Point mutations in a minibinder against a Bacteroidota Hpt domain protein

A lone phenylalanine stands out in this binding site, sharing a mostly helical surface with several methionines, a cluster of acidic residues and some lysines. The target is an Hpt domain-containing protein from Bacteroidota, possibly just one domain of it, and the binder is a 69-residue minibinder. The structures are predictions and every outcome is inferred from them, with nothing measured at the bench.

Target sequence: MHPTMNSINLDYLKLMADGDQEMELTMLEMLLTELPEEFDKMKSLHTAQDWNQLSRVSHKMKSTLAFIGNDELTRANLTIEQLTKKETPPDQDEIKTIGEMMEQFGQLLPGVLSELQKVAAEY

Starting binder: SNGNSPEGIKERIARLKESEKKKENVIKILEAIIKALGDEAFFEGKLLPKIKQLLKENRKRLKEAKAMA

Folding the sequences together gives this model.
């Protein structure tokens, strides 16, 4: 996958910052720190099969991903949350799907971080 | 070094006042979002405290700029 200008959409971030460039850069810098840290947590929890905690991290990730505006990351995270927030553990087909979404997220994330870094460098 | 001219100081004060108002408005919006959604770790735990820190720094710079006027 080769990221383009369409791999992120910062309209929500810019609207939230109300045109204040210091706040825009601050939010971008927080995303650059938070995304890899939160995904590292998700990977650890997935490896441990800790579905309850994976669901909690995935739920919290929604706010972070809303600032990024990448539909593929958002859909992958939503699927992970939906399959892990049930009272019963995911079945074998669901575990396979969770693993596929984790892999998809990990494949996309470097390109998304690169695009965020490019935008932050323009400030 | 004319960044400290009377005109330069007036411009800095105007920008800092505008930025202060924007930060205050964003904080009010975030607080409303947090209250409506409940316990949001990123908004409440990370973003809101950081923006409050930026507002505090803005007010300090504004006070310093007004003292130079």
């Amino acid at each position: 996958m080769h990221p383009t200008m369409n791999s992120i959409n910062l309209d929500y971030l810019k609207l939230m910052a109300d045109g204040d460039q210091e706040m825009e850069l601050t939010m971008l810098e927080m995303l650059l720190t938070e995304l890899p840290e939160e995904f590292d947590k998700m990977k650890s929890l997935h490896t441990a099969q800790d579905w309850n905690q994976l669901s909690r991290v995935s739920h919290k990730m929604k706010s972070t991903l809303a600032f990024i505006g990448n539909d593929e990351l958002t859909r992958a995270n939503l699927t992970i949350e939906q399959l892990t927030k049930k009272e019963t553990p995911p079945d074998q087909d669901e575990i396979k799907t969770i693993g596929e979404m984790m892999e998809q997220f990990g494949q996309l994330l470097p390109g998304v971080l690169s695009e965020l870094q490019k935008v932050a460098a323009e400030y | 070094s004319n960044g400290n001219s009377p005109e330069g100081i007036k411009e800095r004060i105007a920008r800092l006042k505008e930025s202060e108002k924007k930060k205050e408005n964003v904080i009010k919006i975030l607080e409303a979002i947090i209250k409506a959604l409940g316990d949001e770790a990123f908004f409440e735990g990370k973003l809101l405290p950081k923006i409050k820190q930026l507002l505090k720094e803005n007010r300090k710079r504004l006070k310093e700029a007004k003292a130079m006027a």

In the starting model, the binder's first interface helix lies along target M16 to M23. Its second runs from target F67, past M30, to E22, and the loop between them sits near target K60 and S63. Mutations always refer to the binder. Each mutant is compared with the parent sequence, meaning the best design up to that point.

1. K23Y is predicted to weaken binding. In the parent sequence, binder K23 forms salt bridges with target D20 and E22 while resting against target M23. Lysine suits this spot because its hydrocarbon stem can lie on the methionine as its charged tip reaches the acids. With tyrosine, the complex cannot be modelled reliably, so there are no new contacts to inspect. The lost charge, the rigid ring or both could be responsible, and K23 stays.

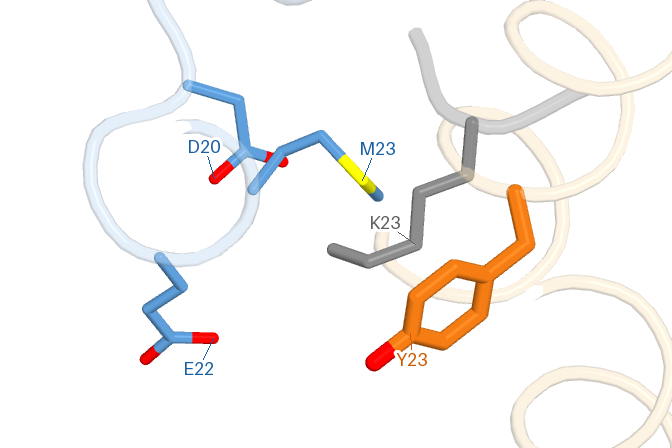
K23Y beside target D20, E22 and M23, with the old side chain in gray, the new one in orange and target residues in blue. Each close-up shows one of several predicted models, with close polar atoms joined by dashes; only those that persist from model to model count as bonds in the text.

2. R61K is predicted to be tolerated. Binder R61, far along the second helix, makes a salt bridge with target E22. Lysine keeps the charge but has a shorter reach and makes no consistent contact with the target. Since the ranking hardly moves, this peripheral bridge probably contributes little. A tie does not replace the parent sequence, so arginine remains.

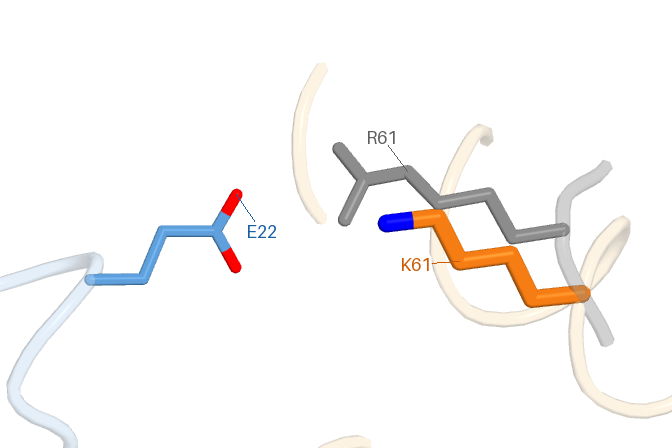
R61K and target E22.

3. K23E ranks lower. It puts a negative charge where the binder's lysine pairs with target D20 and E22, and the mutant has no dependable docked position. Repulsion is a natural suspect, but neutral tyrosine also ranks lower here. The simplest inference covering both is that this position benefits from a positive charge, so the parent sequence keeps it.

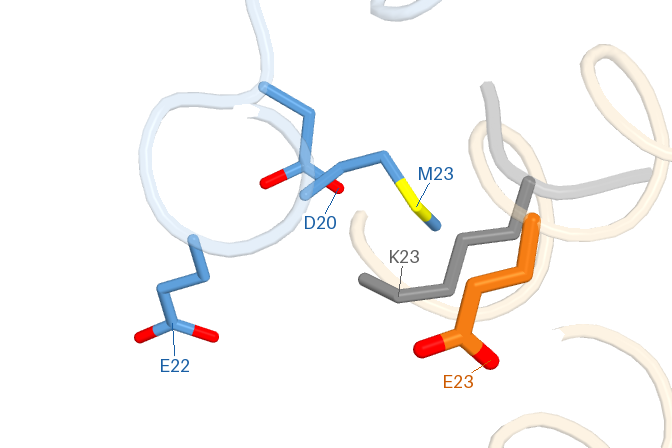
K23E with target D20, E22 and M23.

4. I51V leaves the ranking about where it is. Binder I51 lies against target M23 from the second helix, and valine, one carbon smaller, keeps that contact. Elsewhere, binder N25 gains a hydrogen bond to target D18 as binder K22 loses its bond to that residue's backbone. Binder L54 shifts from target E22 toward M23, and binder E57 is no longer close to the like-charged E22. These small rearrangements seem to balance out, and the mutation is not kept.

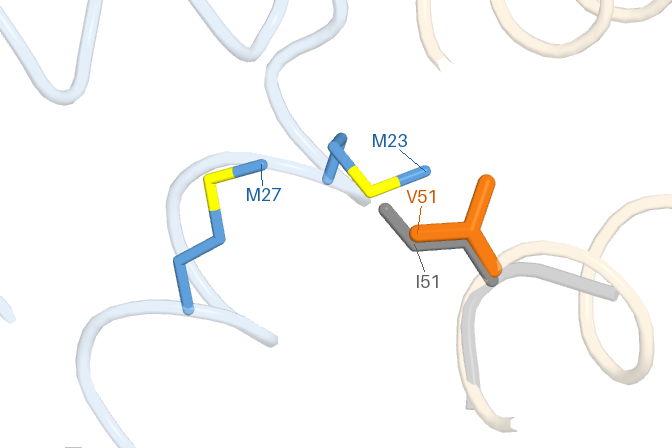
I51V next to target M23 and M27.

5. K22S is expected to have little effect on affinity. Binder K22, on the first helix, leans on target D18 and hydrogen bonds to its backbone. Serine only grazes target D18, D20 and M23, while binder L54 and E57 both lose their proximity to target E22. The comparison with binder K23 is useful: neighboring lysines face the same acidic region, yet this one can be shortened at no clear cost. The parent sequence is unchanged.

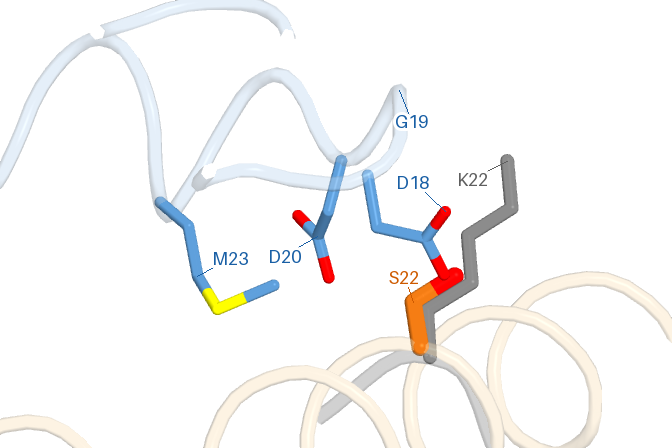
K22S with target D18, G19, D20 and M23.

6. A41Q ranks about level with the parent sequence. Binder A41 sits in the connecting loop and touches target K60, as does the longer glutamine. Binder K22 loses its backbone hydrogen bond to target D18, and binder F42 loses contact with target E34. There appears to be room for a larger polar side chain here, but it finds no new partner and is not adopted.

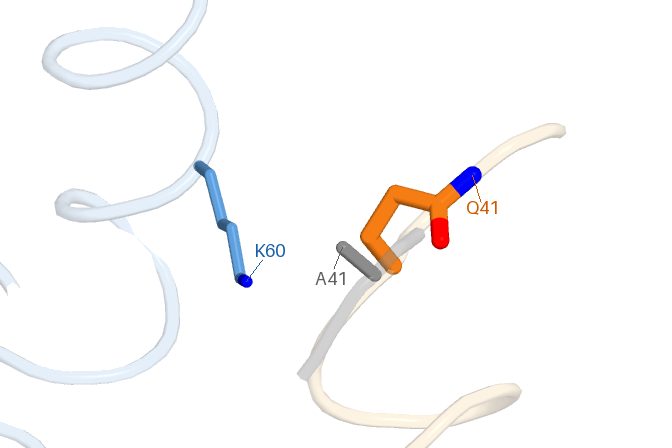
A41Q and target K60.

7. L54F is predicted to be damaging. Binder L54, on the second helix, nestles against target E22 and T26. Phenylalanine is also hydrophobic, but it is broader and flat, and the mutant yields no trustworthy complex. The ring may be too bulky to fit against the target helix, although no new contacts are available to check that. Leucine stays.

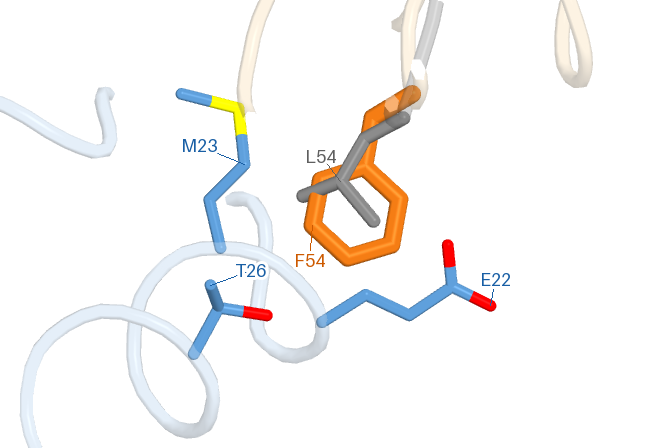
L54F near target E22, M23 and T26.

8. V26I is expected to reduce affinity. Binder V26, on the first helix, fits against target A17 and M23. Isoleucine adds just one carbon, yet the prediction no longer settles on a convincing arrangement of the two proteins. This suggests a snug fit, in which even a conservative increase in size can push the helix off its partner. Valine is retained.

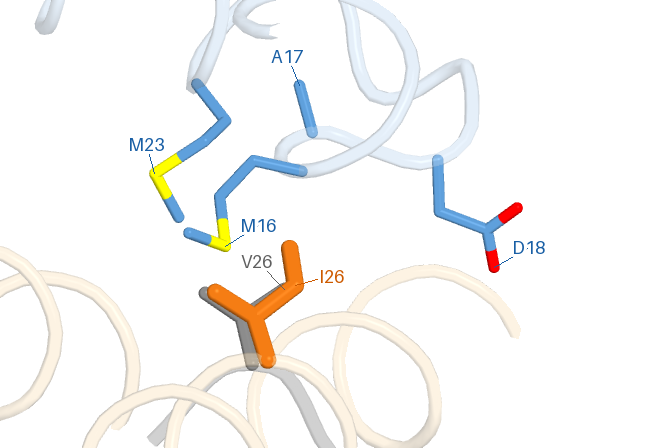
V26I among target M16, A17, D18 and M23.

9. I33M is predicted to be tolerated. Binder I33 joins I29 and L30 of the same helix in covering target M16. Methionine keeps that contact and extends to target Y12, and binder F42 picks up target L31. A flexible hydrophobic chain seems to be accommodated here, but the extra contacts bring no clear improvement, so the parent sequence keeps isoleucine.

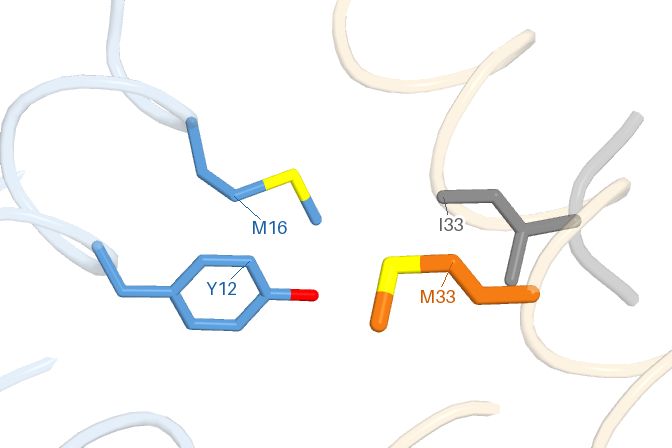
I33M with target Y12 and M16.

10. E40F ranks lower. Binder E40, in the loop, hydrogen bonds to target S63. Phenylalanine has no polar group with which to replace that bond, and the mutant's placement on the target becomes uncertain. A bulky nonpolar ring is plausibly a poor match for this polar part of the site. Glutamate stays.

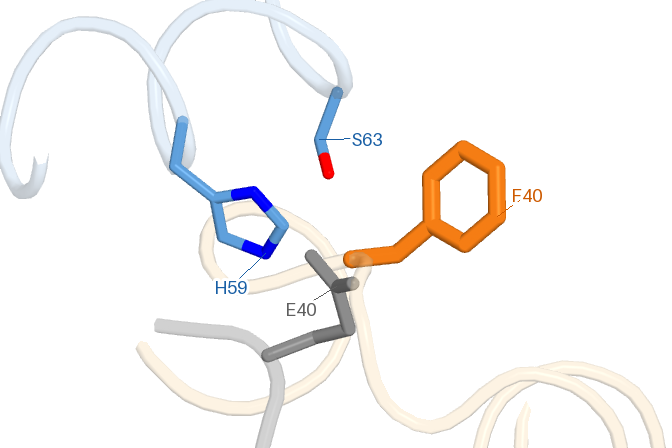
E40F beside target H59 and S63.

11. L54A is predicted to weaken binding. Alanine removes most of the side chain that meets target E22 and T26, and no reliable complex emerges. With both a larger and a much smaller residue ranking lower, binder position 54 appears to need a medium-sized side chain that reaches the target without crowding it. The parent sequence is still the starting design.

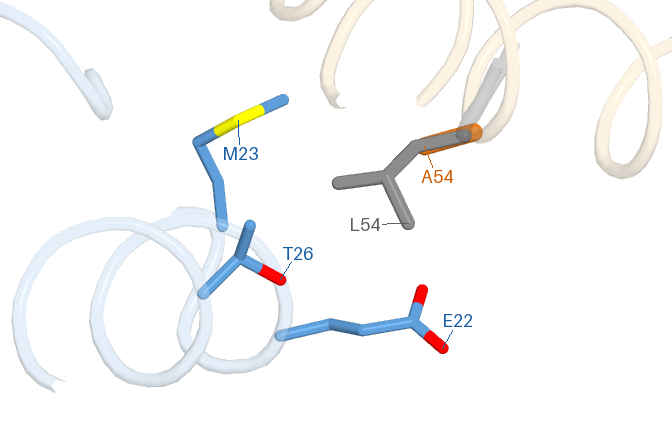
L54A with target E22, M23 and T26.

12. A41S is predicted to be advantageous. Where binder A41 rests against target K60, serine only brushes it, and no new interaction appears. The contacts therefore do not explain the gain. A small polar residue might favor a useful loop shape in a way that alanine and glutamine do not, but that is conjecture. A41S becomes the parent sequence.

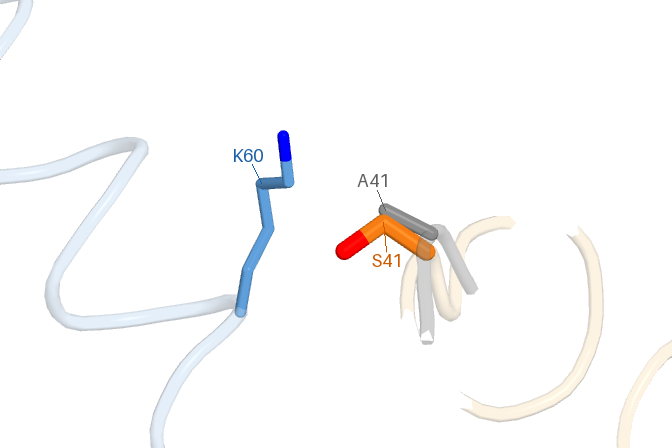
A41S and target K60.

13. F42D is expected to enhance affinity by a large margin. Binder F42, at the start of the second helix, lies against target M30 and E34. Aspartate instead contacts target K60, and its backbone hydrogen bonds to target S63. Next door, binder F43 gains contacts with target M30 and L31 and its own backbone hydrogen bond to S63. Binder K46 stops lying against target E34 but keeps the salt bridge.

A reasonable inference is that removing one ring lets the neighboring ring settle into the hydrophobic patch and brings the backbone up to target S63. Aspartate also tends to stabilize the start of a helix, and its charge suits the nearby target lysine, though no salt bridge is modelled. The mutation is carried forward, making A41S/F42D the parent sequence.

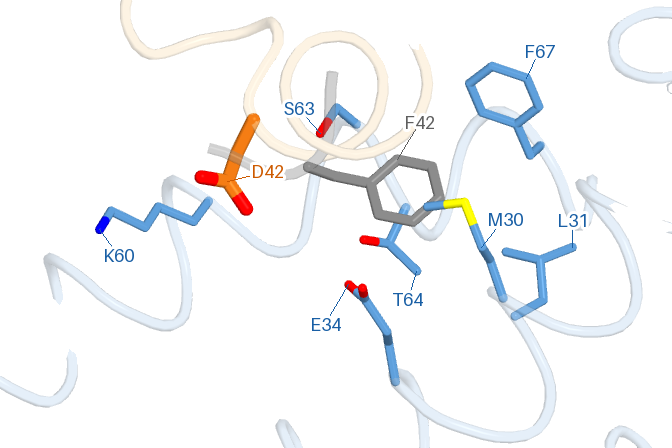
F42D with target M30, L31, E34, K60, S63, T64 and F67.

14. E40Y ranks far lower. In the current parent sequence, binder E40 rests against target H59 and forms a salt bridge with target K62. Tyrosine offers a hydroxyl but no negative charge, and the mutant cannot be docked with any certainty. As with phenylalanine earlier, the likely problem is exchanging a flexible acid for a large ring in polar surroundings. The mutation is dropped.

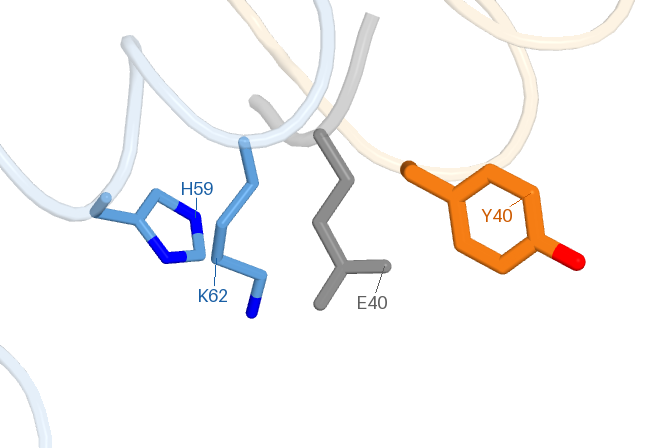
E40Y laid onto the parent's pose, beside target H59 and K62.

15. L54E is predicted to be tolerated. Binder L54 now touches target E22 and M23. Glutamate lies against target E22 and T26 and hydrogen bonds to T26, at the price of placing a negative charge near E22. Binder K22 gains contact with target D20, while binder L47 loses target F67. The hydrogen bond may offset the repulsion. Glutamate is also close to leucine in size, which fits the idea that size matters here, though alanine and phenylalanine were tried in an earlier parent. Leucine remains.

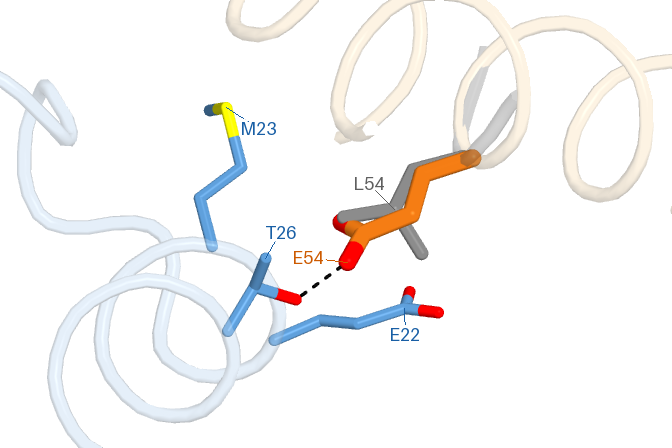
L54E near target E22, M23 and T26.

16. F43Q is predicted to be severely damaging. The ring of binder F43 sits among target M30, L31, S63, T64 and F67, and its backbone hydrogen bonds to S63. Glutamine could in principle keep the backbone bond, but it cannot supply the same broad nonpolar surface, and the model loses any well-defined binding mode. This points to F43 as a main anchor, and it stays.

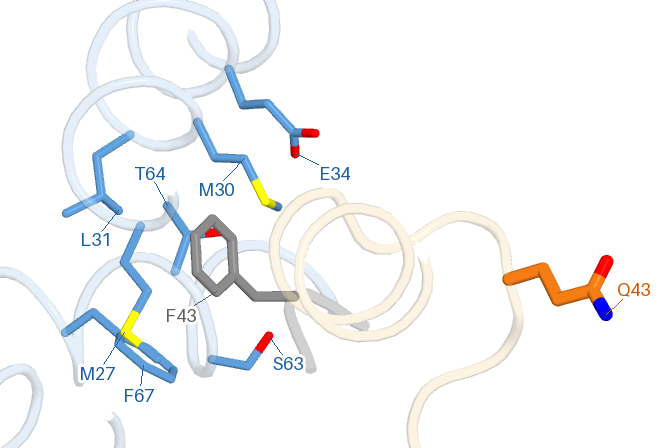
F43Q laid onto the parent's pose, with target M27, M30, L31, E34, S63, T64 and F67.

17. K22H is expected to reduce affinity. In this parent sequence, binder K22 simply leans on target D18. Histidine hydrogen bonds to D18 and touches target D20. Binder N25 also gains a hydrogen bond and close contact with D18, and binder F43 reaches target E34. However, binder S19 loses its hydrogen bond to target D20, binder K23 loses its salt bridge to D20, and binder L54 leaves target E22. Because serine was tolerated earlier, losing the lysine is probably not the main issue. More likely, the ring displaces better interactions around D20. The mutation is not kept.

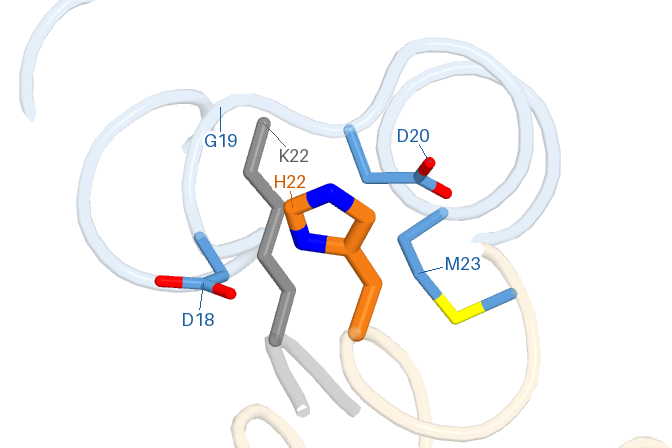
K22H with target D18, G19, D20 and M23.

18. K46H makes no clear difference to the ranking. Binder K46, on the second helix, forms a salt bridge with target E34. Histidine lies against the same glutamate and hydrogen bonds to it, while binder L47 loses contact with target F67. A hydrogen bond donor appears able to stand in for the full positive charge here. With no gain, the parent sequence keeps lysine.

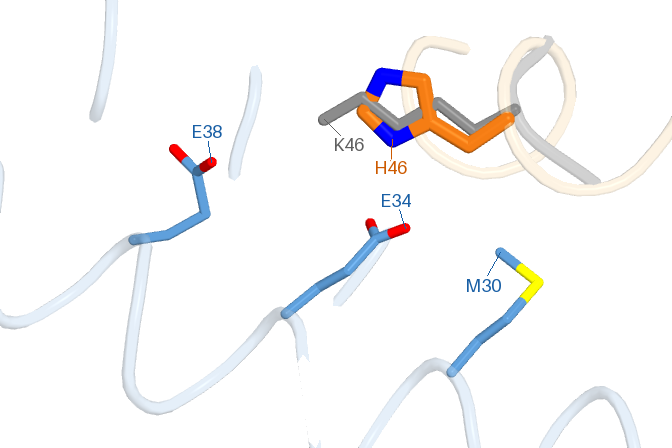
K46H beside target M30, E34 and E38.

19. E40F, this time in the A41S/F42D background, is predicted to weaken binding greatly. It removes the glutamate that pairs with target K62 and touches target H59, and again no credible complex is obtained. Aromatic residues at binder position 40 rank lower in both backgrounds, which supports a preference for the acid, though these mutants cannot separate charge from shape. Glutamate is retained.

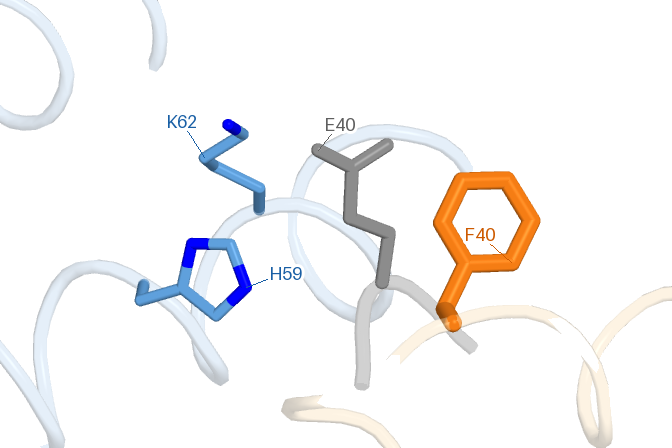
E40F laid onto the parent's pose, next to target H59 and K62.

The best design overall is A41S/F42D. It ranks far above the starting binder, and its interface is predicted with confidence.

Final binder: SNGNSPEGIKERIARLKESEKKKENVIKILEAIIKALGDESDFEGKLLPKIKQLLKENRKRLKEAKAMA

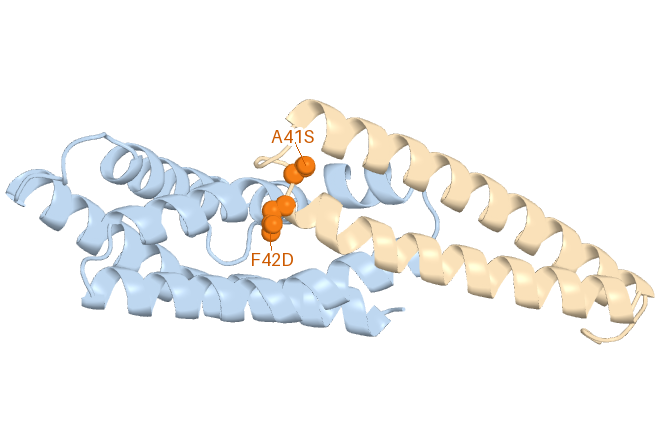
The whole final complex, with the target in pale blue, the binder in pale orange and the side chains that differ from the start as orange spheres.

For this target, the predictions favor a hydrophobic center with well-placed charges around it. Binder F43 supplies an aromatic anchor against target M30, L31 and F67. It is best preceded by serine at 41 and aspartate at 42, an arrangement that lets the binder backbone hydrogen bond to target S63. Target M23 is met by a compact valine at binder 26, isoleucine or valine at 51 and a medium-sized side chain at 54. Binder I29, L30 and I33 cover target M16, and L47 lies over target M27 and M30, though of these only I33 was varied.

The favored charges are a lysine at binder 23 for target D20 and E22, and a glutamate at binder 40 for target K62. Binder 46 accepts lysine or histidine opposite target E34, and the salt bridge from binder 61 looks dispensable. The predictions argue against rings at binder 22, 23, 40 and 54, an acid at 23, extra bulk at 26, alanine at 54, and trading the aromatic anchor at 43 for a polar side chain such as glutamine.